# Fitting a nanobody to a DUF600 family protein

A surface that mixes charged, polar and greasy groups poses a chemical problem. Covering the greasy parts is favourable, but every polar group stripped of water needs a new partner. Our site, built from helix, strand and loop on a DUF600 family protein from Actinomycetota, is such a surface. Every structure and effect on binding here comes from computation, not experiment.

The target sequence: MSEKKMLQGIASILEETLPEDWSKVVFYAEYAEGAFSIEYYVAGSGKDDFVKCFDQKGVSRASLMKNFMAINKFIEPERAALKPEKRWGSMTLILHSNGKFKVDYDYSDMTENVYARKKAWKKKYLA

The starting nanobody: QVQLQESGGGLVQAGGSLRLSCAASGNRRSLNDMGWYRQAPGKEREFVAAISLIGYPTYADSVKGRFTISRDNAKNTVYLQMNSLKPEDTAVYYCASGKGKYWGQGTQVTVSS

Computed backbone of the complex, before any changes:
């Protein structure tokens, strides 16, 4: 299965909860200790300020959790099919409303340096 | 709302090529596929090809290997390169977006033997 097909699946579900004026989304998925964690941050047109998915007006936590379960069904098979040494711990998808995108994978141990790693991640992707 | 404008249709001999364009305008952005459907006289409208915002293409089996869909996101325009055209490709070709919510007026493609 191709990475691009997985990314299309993610993007299609994200659209369901993005505001009409979105310009940039930073999507984050982390796999650790037999579980996954998904969130995203969205910026509107002409703005660099990000709003976390759970803070969006008119978007319920229940609908987000349902959608994140559906997104995991696109990601989990692709990740599980990788050889152990290539099985990333987290993935970051940067998606622009003009269709440009970038995917970064983090192969570090997600159980180590949790606070520092999250702080560095926010500085790198949300600054 | 989204408005779709097709161009590039015409008359071509079998084995020839045409390139269709569909320009989208409006104030809404969508990650949904943009693409092409076609309708021959007396037939149901059928799927031809679609391409997503991130460039993932899908084709009907009848056109795979002959047609290529591409996208220029800066112009919000989708192209359908049609090669090795056959008389059975004769139809009105419609651009569609937004899960079929928005349709163009159609452009005639006629392939003569």
């Amino acid at each position: 299965m191709s990475e691009k097909k997985m990314l299309q699946g993610i993007a299609s579900i994200l659209e369901e909860t993005l505001p009409e004026d979105w310009s940039k989304v930073v999507f984050y998925a982390e796999y650790a200790e037999g579980a996954f964690s998904i969130e995203y941050y969205v910026a509107g047109s002409g703005k660099d300020d990000f709003v976390k998915c759970f803070d969006q007006k008119g978007v319920s936590r229940a609908s987000l959790m349902k959608n994140f379960m559906a997104i995991n069904k696109f990601i989990e098979p692709e990740r599980a099919a990788l050889k152990p040494e290539k099985r990333w711990g987290s993935m970051t998808l940067i998606l622009h409303s003009n269709g440009k995108f970038k995917v970064d994978y983090d192969y570090s141990d997600m159980t180590e340096n949790v606070y520092a790693r999250k702080k560095a991640w926010k500085k790198k992707y949300l600054a | 709302q989204v408005q779709l404008q097709e161009s590039g249709g015409g008359l071509v001999q079998a084995g020839g090529s045409l390139r269709l364009s569909c320009a989208a305008s409006g104030n809404r952005r969508s990650l949904n596929d943009m693409g092409w459907y076609r309708q021959a006289p007396g037939k149901e409208r059928e799927f031809v090809a679609a391409i997503s915002l991130i460039g993932y293409p899908t084709y009907a089996d009848s056109v795979k290997g002959r047609f290529t869909i591409s996208r220029d996101n800066a112009k919000n325009t989708v192209y359908l390169q049609m090669n090795s055209l056959k008389p059975e490709d004769t139809a009105v070709y419609y651009c569609a977006s937004g899960k079929g919510k928005y349709w163009g007026q159609g452009t005639q493609v006629t392939v003569s033997s």

Numbering is sequential along each chain, not an antibody scheme. CDR1, CDR2 and CDR3 are the nanobody's binding loops. Mutations are always in the binder, and each mutant is compared with the current lead, initially the starting design, which the model cannot place reliably on the target.

## CDR1 and CDR2 at the target helix

The binder bearing Leu31 to Ile, in CDR1, is predicted to stick about as well as the current lead. Ile31 is modelled against the target's Ala11, Glu15, Trp22 and Leu95, a largely nonpolar patch, but these contacts bring no advantage and the mutation is not kept.

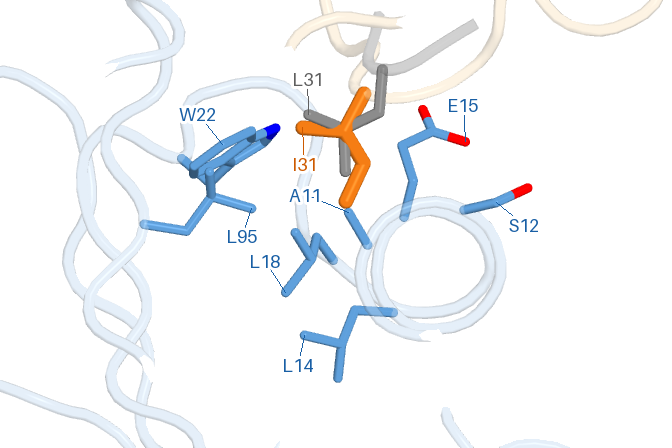
Leu31 to Ile near the target's Ala11, Glu15, Trp22 and Leu95, with the old side chain gray, the new one orange and target residues blue. Each close-up shows one of several predicted models, with close polar atoms joined by dashes; only those that persist from model to model count as bonds in the text.

Were the binder to take on Tyr56 to Val, in CDR2, the predicted result would be a loss of binding. An aromatic ring gives way to a small branched group, but neither version has a dependable placement, so contacts cannot explain the loss.

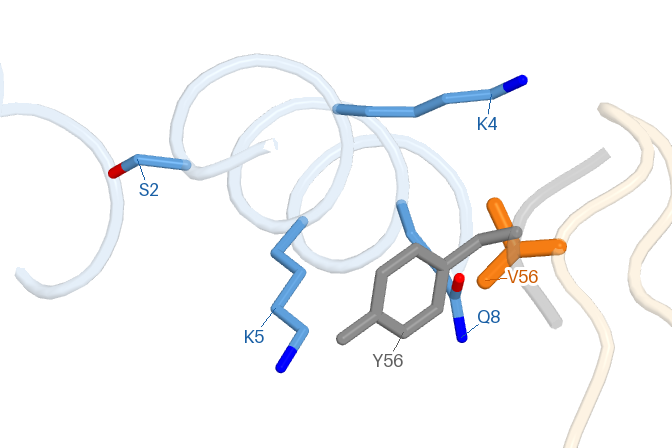
Tyr56 to Val beside the target's Lys4, Lys5 and Gln8.

The model suggests that Arg28 to Asn in CDR1, with Tyr56 to Asp, leaves affinity lower than before. Both mutations make the binder more negative, but the complex remains uncertain and neither can be singled out.

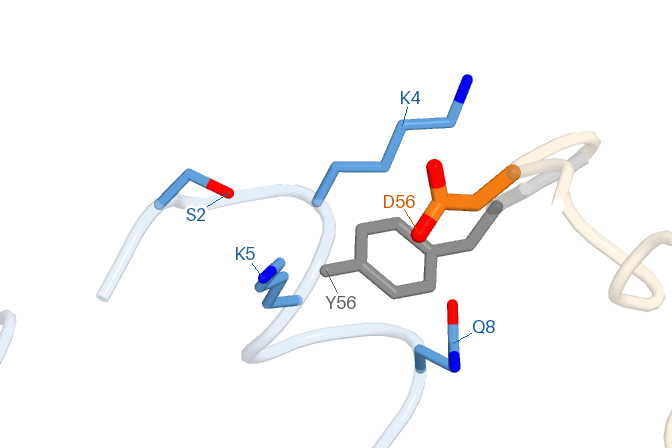
Tyr56 to Asp near the target's Lys4, Lys5 and Gln8.

When it comes to Ser30 to Gly in CDR1, with Tyr56 to Val, predicted binding gets far better. A definite arrangement emerges: Val56 rests against the target's Lys4 and Gln8, while Gly30 grazes its Glu15, Trp22 and Ser97. Val56 alone was unfavourable, so Gly30 makes the difference in this background, perhaps by letting the loop bend or approach more closely. Whether it would suffice alone is untested. This mutant becomes the current lead.

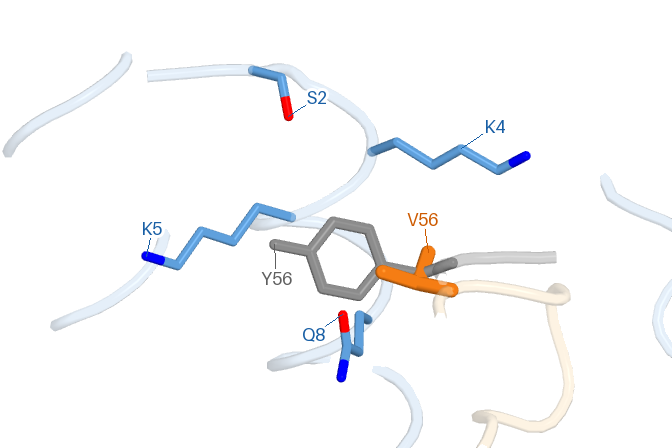
Tyr56 to Val with the target's Ser2, Lys4, Lys5 and Gln8.

Bearing Gly30 to Ile and, in CDR2, Leu53 to Tyr, the binder is expected to bind far less strongly. Leu53 had nestled against the target's Trp22, Leu95 and Gly99, a good setting for a hydrocarbon side chain, and the mutant has no reliable placement. Either larger residue could be crowding the interface.

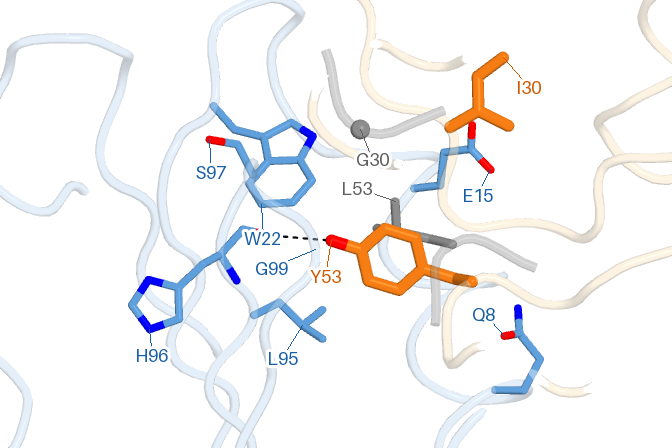
Leu53 to Tyr and Gly30 to Ile near the target's Glu15, Trp22, Leu95 and Gly99.

The binder bearing Leu31 to Ile, now in the new background, is predicted to stick far worse than the current lead. Leu31 only brushed the target's Glu15, yet with Ile the model can no longer settle on a complex. Branching next to the backbone may disturb a loop that now contains Gly30. The same mutation was neutral earlier, so context matters.

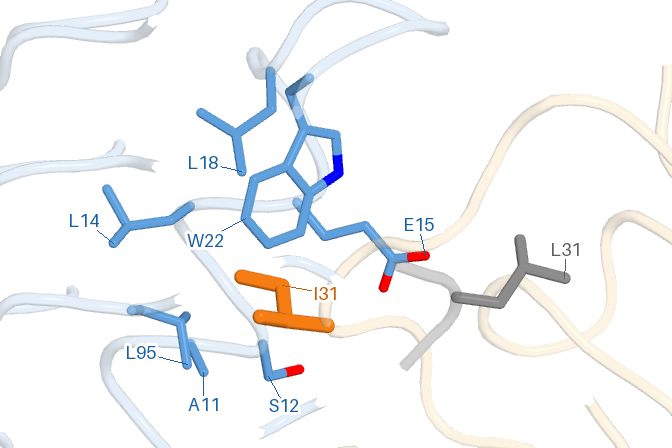
Leu31 to Ile, laid onto the earlier design's pose, near the target's Ala11, Glu15 and Trp22.

Were the binder to take on Ser52 to Gly, in CDR2, the predicted result would be an improvement in binding. Ser52 simply leaned on the target's Gln8; now the backbones of Gly52, Gly55 and Val56 all hydrogen-bond to it. Removing the side chain plausibly lets the loop close around the glutamine. The binder's Gln1 and Arg28 lose hydrogen bonds to the target's Glu20 and Pro19, respectively, but this mutant becomes the current lead.

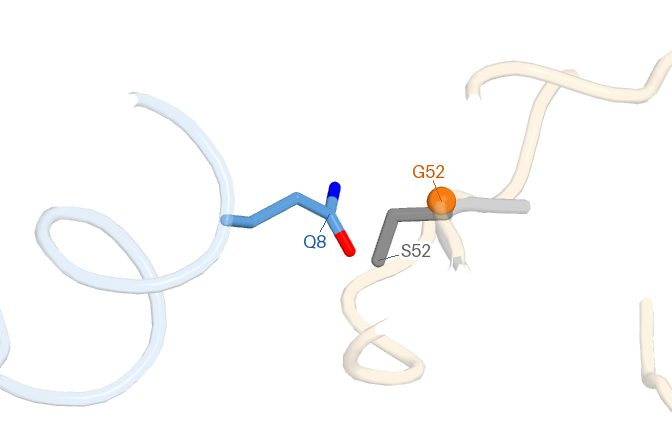
Ser52 to Gly beside the target's Gln8.

The model suggests that Gly52 to Thr, with Lys99 to Met in CDR3, leaves affinity far lower than before. Gly52 had bonded to the target's Gln8 and Lys99 had formed a salt bridge with its Glu16; the mutant cannot be placed with confidence. Added bulk at 52 and lost charge at 99 are both plausible causes.

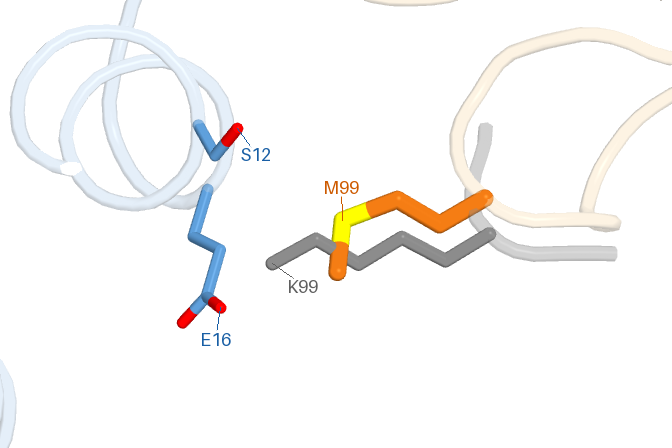
Lys99 to Met near the target's Ser12 and Glu16.

When it comes to Val56 to Gly, predicted binding gets far worse. Val56 lay against the target's Lys4, Lys5 and Gln8 and made a backbone hydrogen bond to Gln8; without it, the placement becomes unreliable. Lysines have long hydrocarbon stems, which valine can probably cover and glycine cannot.

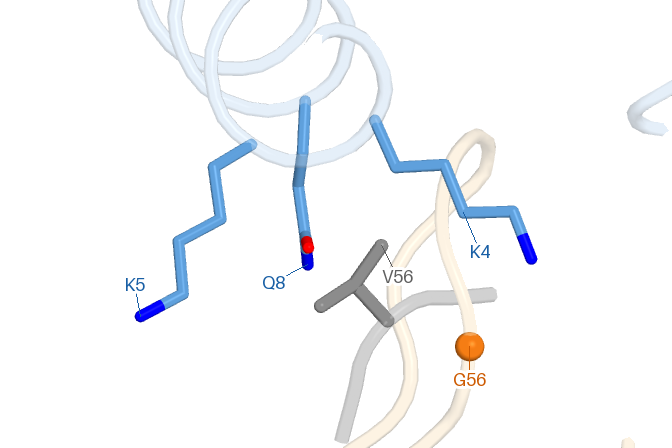
Val56 to Gly beside the target's Lys4, Lys5 and Gln8.

## Around the target's Ser12, Glu15 and Glu20

Bearing Asp33 to Leu, in CDR1, the binder is expected to bind far less strongly. Asp33 hydrogen-bonded to the target's Ser12, whereas Leu33 finds no lasting contact. Leucine is of similar size but cannot accept a hydrogen bond, which points to a need for polarity here.

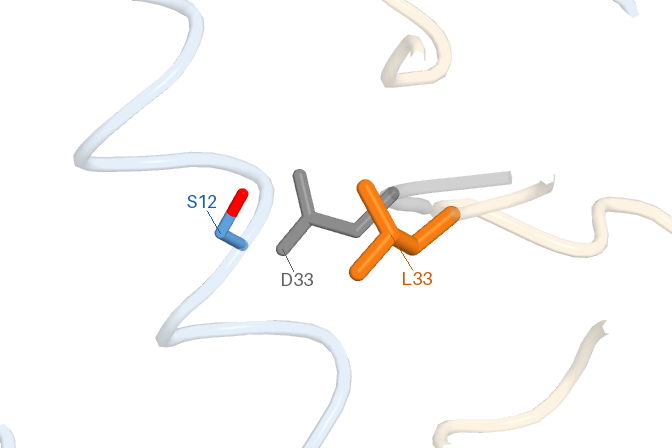
Asp33 to Leu beside the target's Ser12.

The binder bearing Asn27 to Tyr and Arg28 to Phe, both in CDR1, is predicted to stick worse than the current lead. Asn27 hydrogen-bonded to the target's Glu20 and Arg28 lay against it. Neither ring keeps a stable contact, although the binder's Ile54 gains one with the target's Ala11. This acidic loop seems a poor home for the aromatic pair.

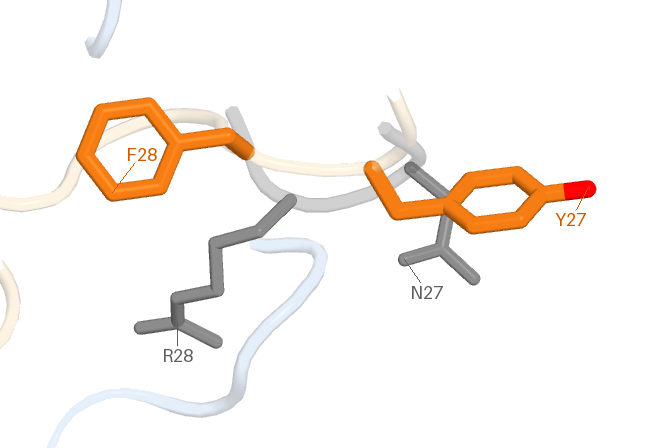
Arg28 to Phe and Asn27 to Tyr, with the old binder laid onto the new pose and no target residue close enough to draw.

Were the binder to take on Arg28 to Trp and Leu31 to Arg, the predicted result would be a loss of binding. Trp28 meets the target's Ser97 instead of Glu20, and Arg31, like the leucine, only skims its Glu15. Ile54 again reaches the target's Ala11. Moving the positive charge apparently buys no salt bridge, though the two mutations cannot be judged separately.

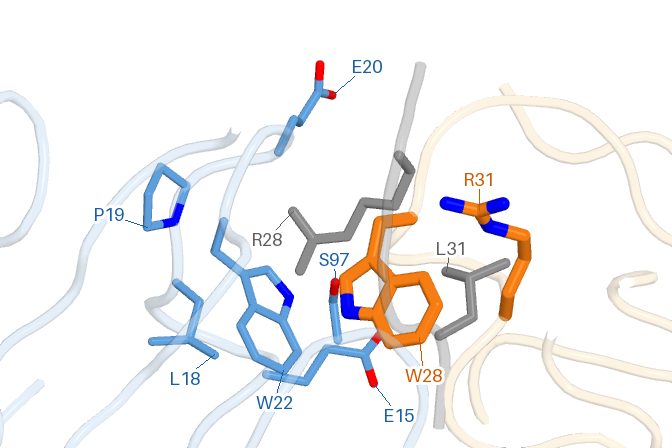
Arg28 to Trp and Leu31 to Arg near the target's Glu15, Glu20 and Ser97.

The model suggests that Arg28 to Val, with Val56 to His, leaves affinity far lower than before. Val28 loses touch with the target's Glu20. His56 still meets the target's Lys4, Lys5 and Gln8, but the backbone bonds from binder positions 52 and 56 to Gln8 disappear. Ile54 gains a backbone bond to Gln8 and Lys99 gains packing against the target's Glu16, evidently without compensating.

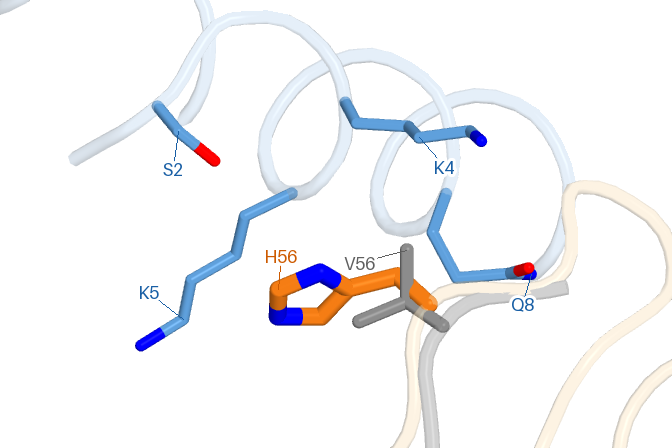
Val56 to His beside the target's Lys4, Lys5 and Gln8.

When it comes to Asn32 to Tyr, in CDR1, predicted binding gets worse. Tyr32 keeps the asparagine's contacts with the target's Ser12 and Glu15, including the backbone hydrogen bond to Glu15. Elsewhere, Ile54 reaches the target's Ala11 while Gly52 loses its bond to Gln8. The ring may nudge the neighbouring loop, a reminder to look beyond the mutated residue.

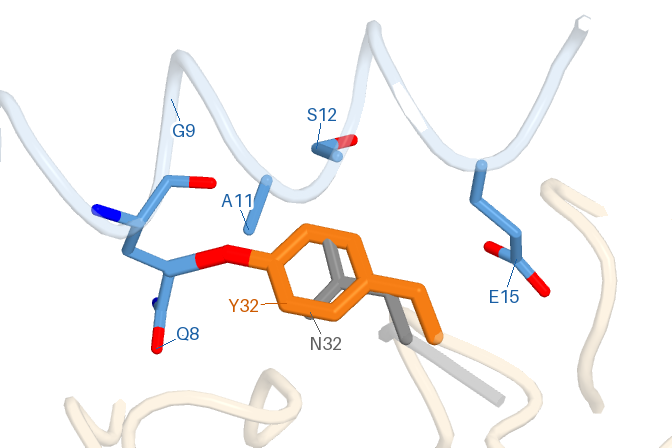
Asn32 to Tyr near the target's Gln8, Ala11, Ser12 and Glu15.

## CDR3 and the neighbouring loops

Bearing Gly55 to Ser in CDR2 and Lys99 to Ser, the binder is expected to bind less strongly. The salt bridge to the target's Glu16 goes, as do the backbone bonds from binder positions 52, 55 and 56 to its Gln8. Asn32 and Leu53 bond to Gln8 instead, and Arg28 to the target's Pro19 backbone, but this seems a poorer arrangement. Either mutation could be responsible.

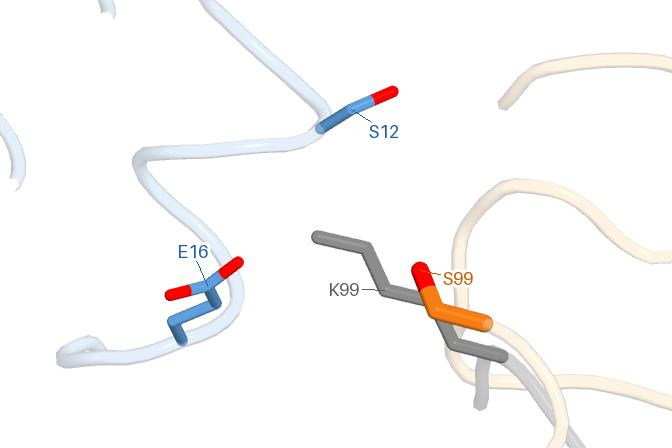
Lys99 to Ser near the target's Ser12 and Glu16.

The binder bearing Gly98 to Ser, in CDR3, is predicted to stick better than the current lead. Gly98 had no persistent contact, while Ser98 hydrogen-bonds to the target's Glu15. A small hydroxyl donor suits a carboxylate and adds little bulk. This mutant becomes the current lead.

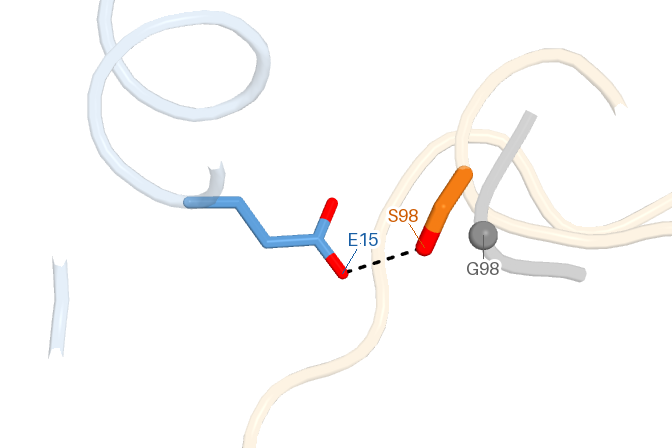
Gly98 to Ser beside the target's Glu15.

Were the binder to take on Gly30 to Leu and Ser98 to Asn, the predicted result would be a large loss of binding. The binder's new Asn98 fails to hold the target's Glu15, and Leu30 meets the target's own Asn98, away from the glycine's neighbours. Arg28 loses its bond to the target's Leu18 backbone, and Arg29 trades backbone bonds to the target's Glu20 and Trp22 for a different bond to Glu20. CDR1 appears displaced, but both mutations may contribute.

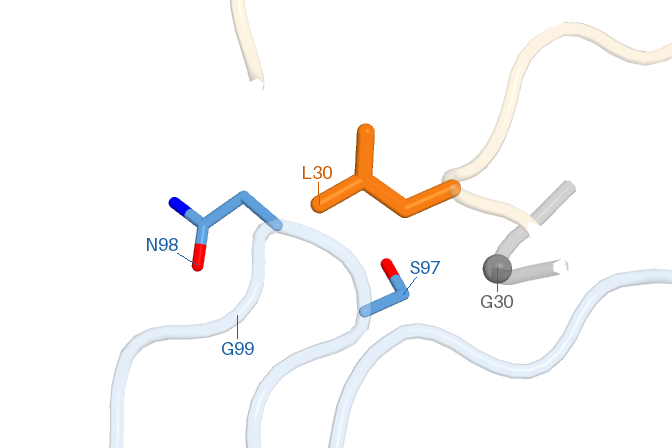
Gly30 to Leu, with the old binder laid onto the new pose, near the target's Ser97, Asn98 and Gly99.

The model suggests that Lys101 to Arg, in CDR3, leaves affinity about where it was. Neither side chain holds on to the target and the charge is unchanged, so the current lead stands.

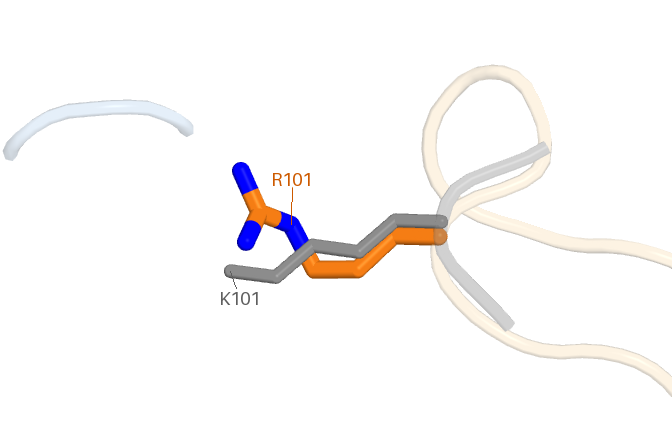
Lys101 to Arg, with no target residue close enough to draw.

When it comes to Ser98 to Thr, predicted binding gets far worse. The hydrogen bond to the target's Glu15 dwindles to a glancing contact. Threonine keeps the hydroxyl, but its extra methyl group may prevent it from pointing at the carboxylate.

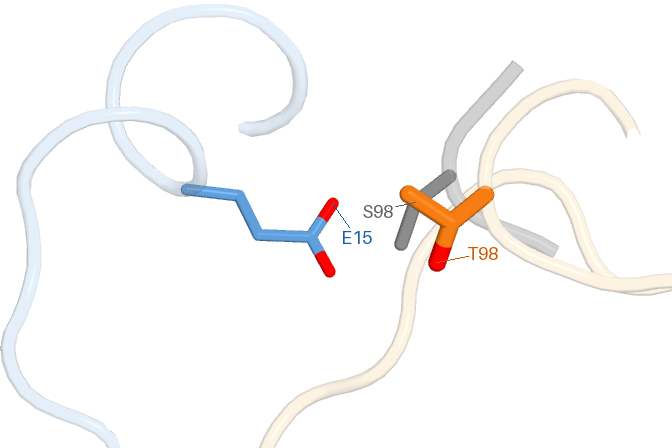
Ser98 to Thr beside the target's Glu15.

## What this target asks of a binder

The best design carries Ser30 to Gly, Ser52 to Gly, Tyr56 to Val and Gly98 to Ser. It is predicted to bind far better than the start, with a confidently modelled interface.

Its sequence: QVQLQESGGGLVQAGGSLRLSCAASGNRRGLNDMGWYRQAPGKEREFVAAIGLIGVPTYADSVKGRFTISRDNAKNTVYLQMNSLKPEDTAVYYCASSKGKYWGQGTQVTVSS

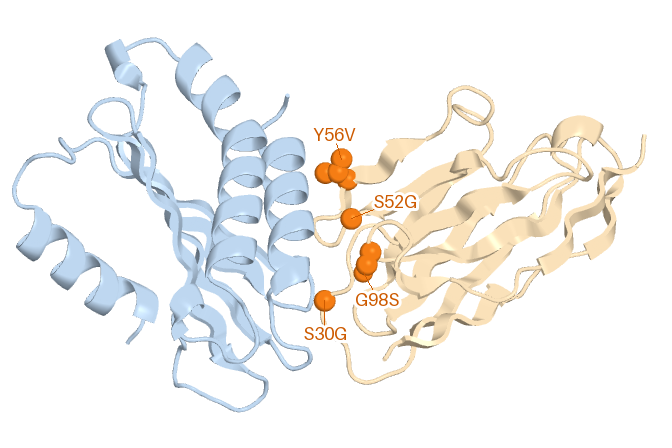
The whole final complex, with the target pale blue, the binder pale orange and side chains that differ from the start as orange spheres.

The predictions favor a compact CDR2 whose backbone, at Gly52, Gly55 and Val56, surrounds the target's Gln8. Aliphatic side chains supply the packing: Val56 against the target's Lys4 and Lys5, Leu53 against its Trp22 and Leu95, and Ile54 against its Leu7 and Phe101.

Along the target helix, they favor small polar partners: Asp33 for Ser12, Asn32 for Ala11 and Glu15, and Ser98 for Glu15. CDR1 does best with Gly30 and Leu31, while Arg28 and Arg29 hydrogen-bond to the target's backbone from Glu15 to Trp22. Framework Asn73 also bonds to the backbone of the target's Asn98. Arg28 and Lys99 look worth keeping, although neither was mutated alone, and Ile54, Arg29 and Asn73 were never varied.

The predictions argue against added bulk at binder positions 30, 32 and 52, a greasy residue at 33, and stripping the side chain from 56. Even Ile for Leu31 or Thr for Ser98 can be costly once the loops are closely fitted.